User: What chemical problem does this site on the Synechocystis VOC domain-containing protein pose for a 68-residue minibinder?

Target: MVFCKKAFLTIGTVHFAEVVAFYQCLLEQQPHPYAPVHYAEFHLPGMALAIFSPHSDHVQEFSCSDPSGFSLCLEVADLTTAIANIAEFHPSILKNSIIDASHGREIYLYDPAGNRLILHESC

Starting binder: SSAEEAAELREQIKELEEYQKRADERFEKVEKENPDEGSAPGYQKMKKRFQKILRNLIKELKKLLAAQ

Folding the sequences together gives this model.
């Protein structure tokens, strides 16, 4: 059995600096700890998000991120305002549609490496 | 090796500079086609923040490359 003291999300990417720039802007946060080129850790409510450069033996498996069931879901107070702010530095969010549901509304966006985020506003 | 580390730094710098170029081209297009949006304080604040993030990261990696 696994006794887990802490859990967090990691993103391995060959586009380390570009992805770090994206999350630094999105989260309005400098990463800590941070090792340039190699590792950057952001702190979300209730969990960490870490970006790392893959080992050379594993580069291929982190070069293609599109087919995944994983998403980072960020609950936001005002979806319209969040979209407007993000579109200023990441305009590809405007290509996606707001999805209305009985429990709220949401939009998908993709970081520079193609990892999915979901911005969700509860009703 | 040191040569492999320098090559990786050069590639990361190149990707950031391409990101910066794409972002600046987009900002320029918005400001030409939608002058009212382009002059809004909220837009300018976000643009300047993103430009600063990219400049600082590029400068940081160039310093590391020079130290190789």
């Amino acid at each position: 059995m696994v006794f887990c003291k802490k859990a967090f999300l990691t993103i391995g990417t060959v586009h380390f600096a570009e992805v770090v720039a994206f999350y630094q802007c999105l989260l309005e946060q400098q990463p800590h700890p941070y090792a340039p080129v190699h590792y950057a850790e952001f702190h979300l409510p209730g969990m960490a998000l870490a970006i790392f450069s893959p080992h050379s033996d594993h580069v291929q498996e982190f070069s293609c991120s599109d087919p995944s069931g994983f998403s980072l879901c960020l609950e936001v107070a005002d979806l319209t305002t969040a979209i407007a702010n993000i579109a200023e530095f990441h305009p590809s969010i405007l290509k996606n549609s707001i999805i209305d549901a009985s429990h709220g509304r949401e939009i998908y966006l993709y970081d520079p490496a193609g990892n999915r985020l979901i911005l969700h506003e509860s009703c | 090796s040191s040569a492999e580390e320098a090559a990786e730094l050069r590639e990361q710098i190149k990707e950031l500079e391409e990101y910066q170029k794409r972002a600046d081209e987009r900002f320029e297009k918005v400001e030409k086609e939608n002058p009212d949006e382009g002059s809004a304080p909220g837009y300018q604040k976000m643009k300047k923040r993103f430009q600063k993030i990219l400049r600082n990261l590029i400068k940081e990696l160039k310093k590391l490359l020079a130290a190789q």

Model: The binder must cover nonpolar surface while accommodating nearby charges. The target offers Ala17, Ala21, Cys25, Val37 and Phe89, bordered by acidic Glu18, Glu28 and Glu88. All structures and binding effects here are computed, not measured.

User: I'll name mutations on the binder and their partners on the target. In the first helix, Gln12 packs against Ala17 and hydrogen-bonds to its backbone, while Glu15 bonds to His15 near Glu18. With Gln12→Asn/Glu15→Gln, do we lose affinity?

Model: No, we gain predicted affinity, and this mutant becomes the parent, the design to beat. Asn12 keeps the Ala17 contacts and adds Val37. Gln15 bonds to the Val14 and Ala17 backbone. Removing a negative charge beside Glu18 probably helps, though the two mutations aren't separated.

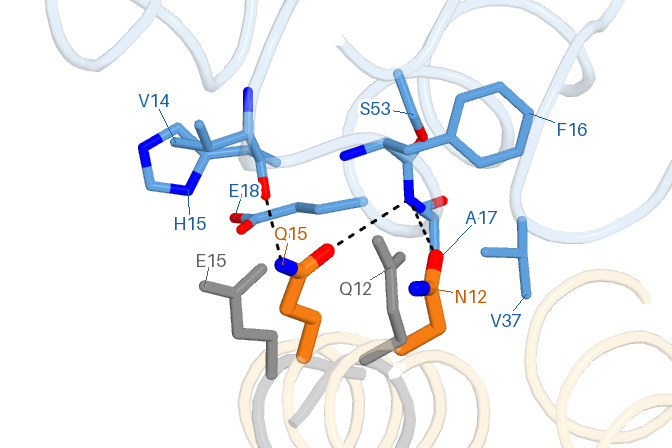
Glu15→Gln and Gln12→Asn near target His15, Ala17 and Glu18, with old side chains gray, new ones orange and target residues blue. Only one of the repeated predictions is pictured each time, with dashes for its possible hydrogen bonds; only those that persist from model to model count as bonds in the text.

User: Gln15 now holds those backbone bonds, and the second helix's Glu37 lies near target Glu88. What happens to binding with Gln15→Ile/Glu37→Asp?

Model: Predicted binding decreases sharply, with no reliable placement on the target. Isoleucine's side chain cannot hydrogen-bond and aspartate keeps the negative charge, so either could contribute.

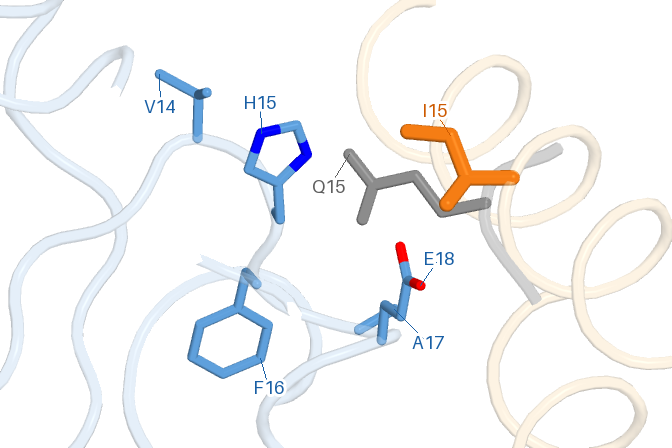
Gln15→Ile near target Val14 and Ala17, overlaid on the parent's pose.

User: Asn12 and Gln15 both bond to target backbone. Would Asn12→Val/Gln15→Trp bind better or worse than the parent?

Model: Much worse, by prediction, and its position is uncertain. Losing both amides plausibly leaves those backbone groups without partners.

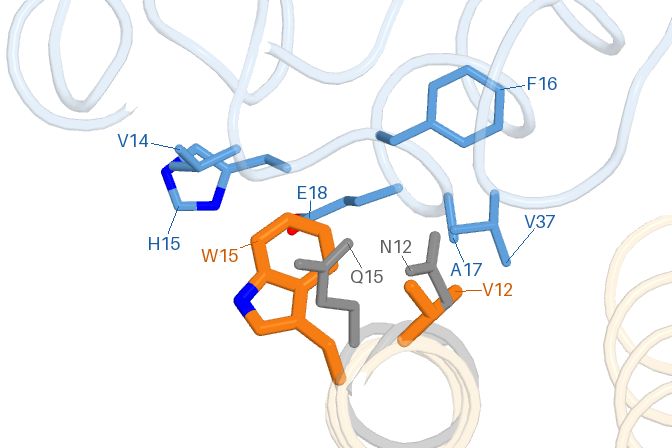
Gln15→Trp and Asn12→Val near target His15, Ala17 and Val37, overlaid on the parent's pose.

User: Asn12 touches Ala17 and Val37. In the third helix, Met46 lies against Asn85, Glu88 and Phe89, and Leu57 against Ala21. Is Asn12→Phe/Met46→Arg/Leu57→Tyr stronger or weaker?

Model: Far weaker in the prediction, with no dependable binding geometry. Phenylalanine forfeits a hydrogen bond and arginine may bring charge against Phe89, but blame can't be assigned.

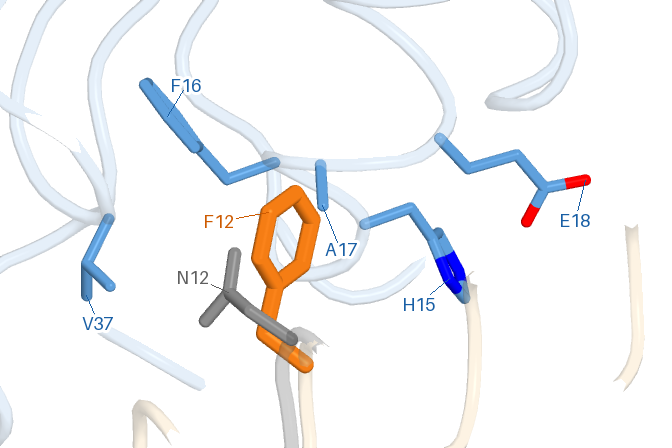
Asn12→Phe near target Ala17 and Val37, overlaid on the parent's pose.

User: Leu16 rests on Ala17, Tyr19 on Glu18 and Ala21, and Phe50 on Cys25 and Phe89. Explain what Leu16→Met/Tyr19→Phe/Phe50→Tyr does.

Model: It severely impairs predicted binding, and no convincing complex emerges. These are conservative swaps, and the contacts don't explain the loss. Burying a hydroxyl at position 50 is one possibility.

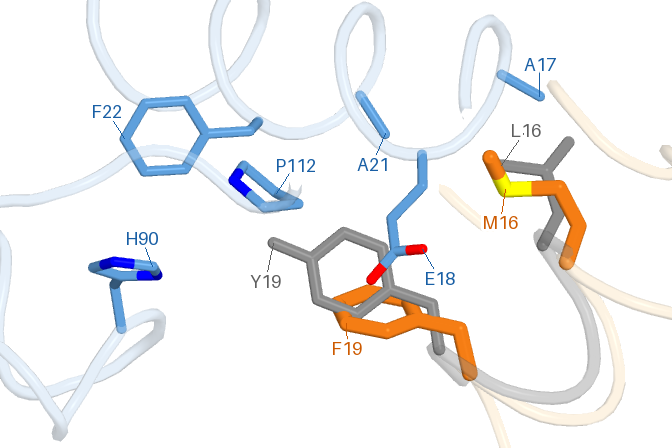
Tyr19→Phe and Leu16→Met near target Ala17, Glu18 and Ala21, overlaid on the parent's pose.

User: Arg22 forms a salt bridge with Glu18, Arg26 touches Pro91 and bonds to Ala87's backbone, and Leu57 meets Ala21. Does Arg22→His/Arg26→Leu/Leu57→Tyr cost affinity?

Model: Yes, predicted affinity falls steeply. His22 has no lasting contact, and Leu26 keeps only Pro91. Tyr57 spreads over Val20, Ala21, Gln24 and Tyr34, bonding to Gln24. Losing two positive charges at an acidic site may outweigh that added contact.

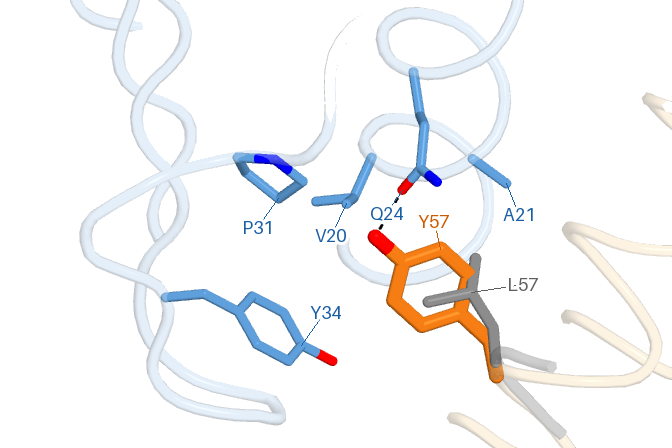
Leu57→Tyr among target Val20, Ala21, Gln24 and Tyr34.

User: Met46 and Phe50 share Phe89, and Glu60 bonds to Tyr34. What happens with Met46→Glu/Phe50→Tyr/Glu60→Tyr?

Model: Predicted binding drops heavily, leaving the arrangement unresolved. Glu46 would put an acid beside Glu88, and Tyr50 a hydroxyl against nonpolar surface. Both are plausible penalties.

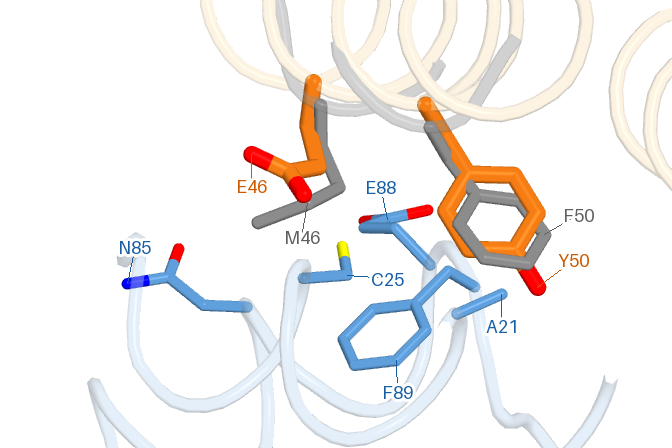
Phe50→Tyr and Met46→Glu near target Cys25, Glu88 and Phe89, overlaid on the parent's pose.

User: Tyr19 covers Glu18 and Ala21, Glu60 reaches Tyr34, and Leu61 grazes Pro36 and Val37. Is Tyr19→Ser/Glu60→Asp/Leu61→Gln better or worse?

Model: It is predicted to be far worse, without a trustworthy pose. Serine gives up the ring's packing surface, and the shorter aspartate may not reach Tyr34.

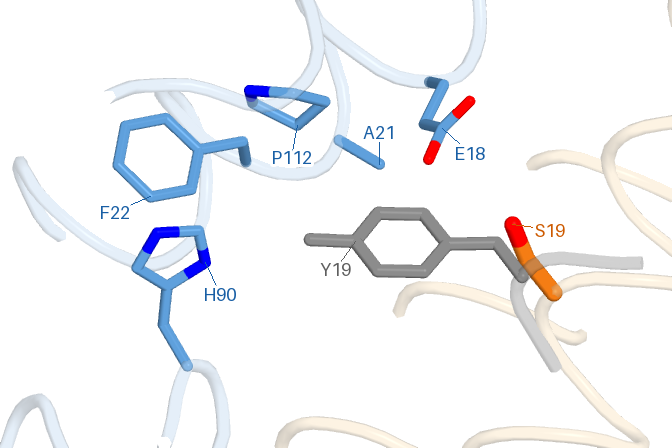
Tyr19→Ser near target Glu18 and Ala21, overlaid on the parent's pose.

User: Arg49 makes a salt bridge with Glu28, and Leu57 sits on Ala21. Stronger or weaker for Arg49→Ser/Leu57→Arg?

Model: Much weaker, as modelled. Ser49 holds no consistent contact. Arg57 leaves Ala21, bonds to Gln24 and Tyr34, and touches Pro31. The new bonds apparently can't replace the salt bridge and nonpolar packing.

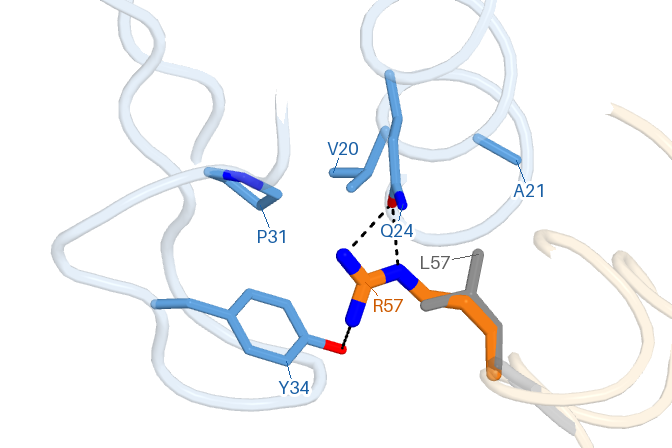
Leu57→Arg near target Gln24, Pro31 and Tyr34.

User: Leu9 touches Val37, Asn12 touches Ala17 and Val37, and binder Glu37 remains near Glu88. Explain what Leu9→Ile/Asn12→Gln/Glu37→Arg does.

Model: It enhances predicted binding, making this the new parent. Arg37 forms a salt bridge with Glu88. Gln12 packs against Phe16, Ala17 and Val37 and bonds to Val37's backbone, while Ile9 only brushes Val37. Binder Glu5 also gains a bond to His38. Turning repulsion into attraction is a likely reason, though no mutant isolates it.

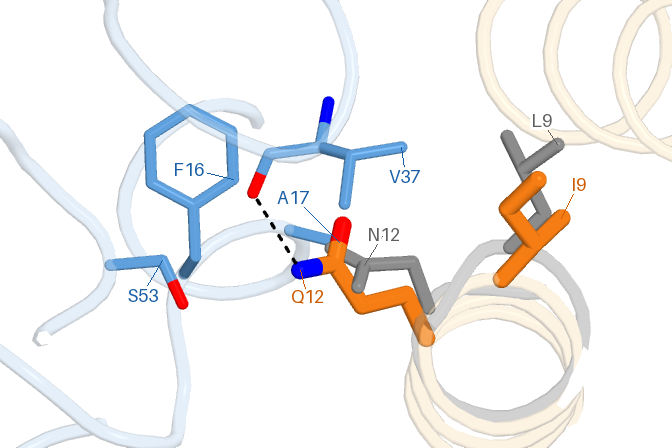
Asn12→Gln and Leu9→Ile near target Phe16, Ala17 and Val37.

User: Tyr19 now lies on Glu18 and Pro112, Arg37 pairs with Glu88, and Ile53 covers Ala21, Gln24 and Cys25. Do we lose affinity with Tyr19→Trp/Arg37→Asp/Ile53→Val?

Model: Yes, the predicted loss is large. Val53 keeps the same partners, Trp19 trades Pro112 for Phe22, and Asp37 has no stable partner. Binder Arg22's salt bridge also disappears, as do the backbone bonds made by Gln12 and Gln15. This loss of polar contacts probably matters.

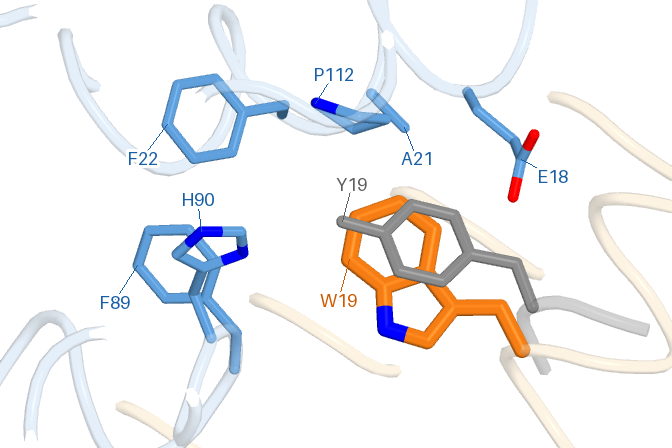
Tyr19→Trp near target Glu18, Phe22 and Pro112.

User: Arg49 pairs with Glu28 and bonds to Cys25's backbone, while Leu57 still meets Ala21. What happens with Arg49→Tyr/Leu57→Phe?

Model: Predicted binding decreases, so the parent stays. Tyr49 touches Cys25 and Glu28 and bonds to Gln24's backbone, but cannot form a salt bridge. Phe57 contacts Val20, Ala21, Gln24 and Tyr34. Again, broader contact seems not to repay a lost charge pair, although the ring at 57 could itself be unfavorable.

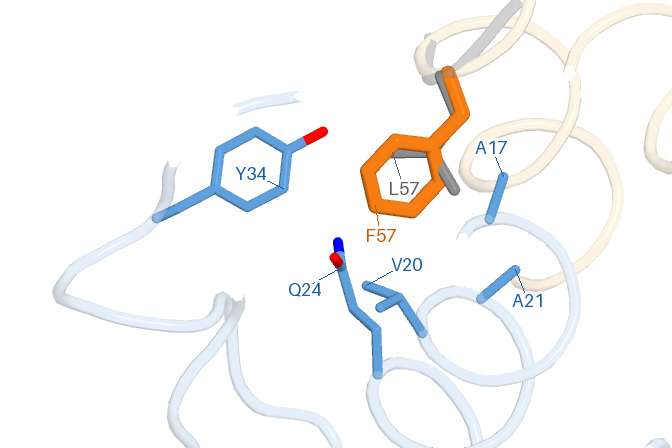
Leu57→Phe among target Val20, Ala21, Gln24 and Tyr34.

User: Gln15 bonds to Val14's backbone and lies against Glu18. Leu54 skims Ala21, and Leu64 skims Pro36 and Val37. Would Gln15→Leu/Leu54→Glu/Leu64→Ser bind better or worse?

Model: Far worse, in a prediction that cannot place it confidently. Leu15 cannot make the amide's bond, and polar replacements at 54 and 64 might loosen the binder's own core.

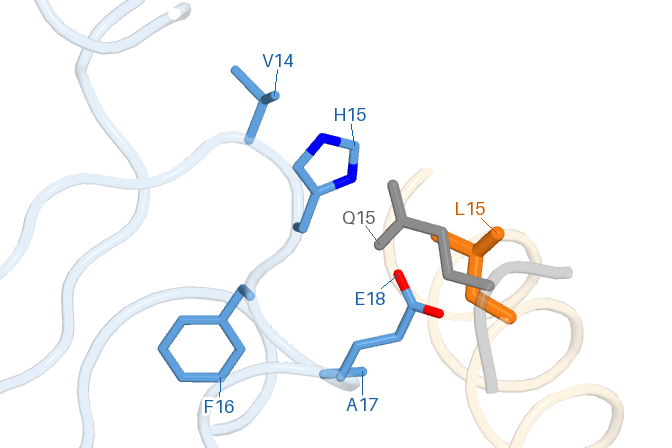
Gln15→Leu near target Val14 and Glu18.

User: Glu5 bonds to His38, Phe50 rests on Cys25 and Phe89, and Leu61 grazes Val37. Is Glu5→Thr/Phe50→Trp/Leu61→Tyr stronger or weaker?

Model: Neither; predicted binding is about equal, and the parent is retained. Thr5 loses His38, while Trp50 adds Ala21 and Phe22. Tyr61 packs against Ala17, Pro36 and Val37 and bonds to Val37's backbone, as Gln12 shifts its bonding to Val14 and Ala17. There appears to be room for these rings, though gains and losses may cancel.

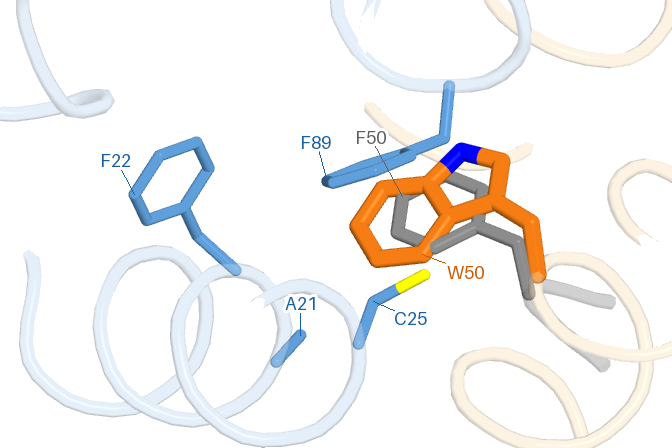
Phe50→Trp among target Ala21, Phe22, Cys25 and Phe89.

User: Leu16 contacts Ala17, and Arg26 contacts Pro91. Explain what Leu16→Asn/Arg26→Glu does.

Model: It greatly impairs predicted binding, with no settled orientation. Asparagine weakens a nonpolar contact, and glutamate adds negative charge toward the Glu88 region. Either may be responsible.

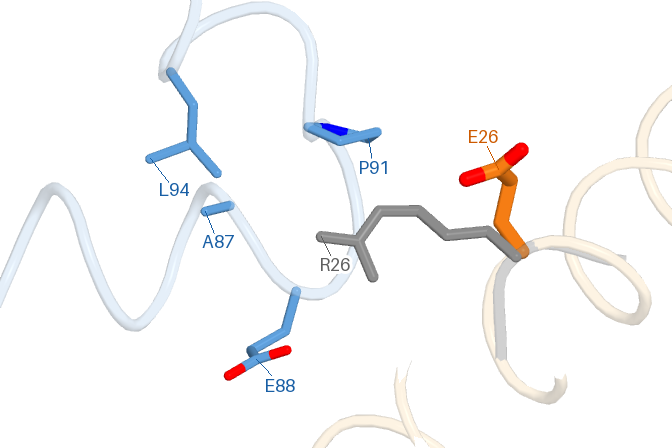
Arg26→Glu near target Glu88 and Pro91, overlaid on the parent's pose.

User: Gln12 bonds to Val37's backbone beside Phe16 and Ala17, and Tyr19 lies on Glu18 and Pro112. Does Gln12→Glu/Tyr19→Phe cost affinity?

Model: Yes, predicted affinity falls sharply, and the docking is unreliable. Glutamate brings charge to a largely nonpolar spot and cannot donate a hydrogen bond as an amide does. Tyr19's hydroxyl could also matter, though the contacts show no role for it.

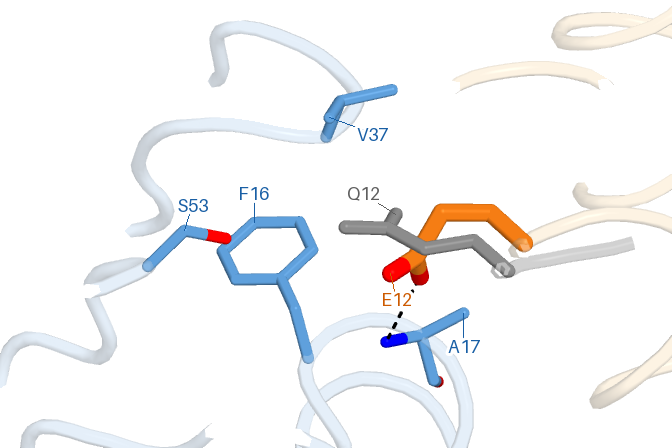
Gln12→Glu near target Phe16, Ala17 and Val37.

User: Which design is best overall?

Model: The parent carrying Leu9→Ile/Glu15→Gln/Glu37→Arg, with position 12 back at glutamine. It is predicted to bind far better than the start, with a confidently modelled interface.

Final binder: SSAEEAAEIREQIKQLEEYQKRADERFEKVEKENPDRGSAPGYQKMKKRFQKILRNLIKELKKLLAAQ

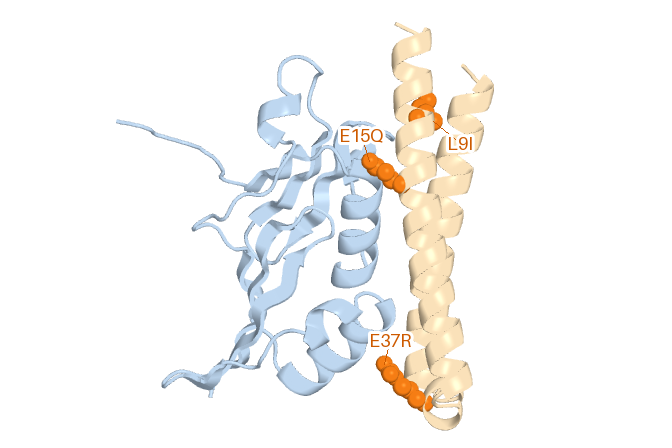
The final complex, target pale blue and binder pale orange, with side chains that differ from the start as orange spheres.

User: What does this target want from a binder?

Model: The predictions favor neutral amides at binder positions 12 and 15, bonding to target backbone, and arginines at 22, 37 and 49, facing Glu18, Glu88 and Glu28. They favor nonpolar Leu16, Met46, Phe50, Ile53 and Leu57 over the patch formed by Ala17, Ala21, Cys25 and Phe89, with Tyr19 and Arg26 reaching Pro112 and Pro91. Tryptophan at 50 appears tolerated.

They disfavor nonpolar replacements for the amides, acids near the target's glutamates, and trading salt bridges for broader contact at 57. Every mutant changes several residues, so these single-position preferences remain inferences.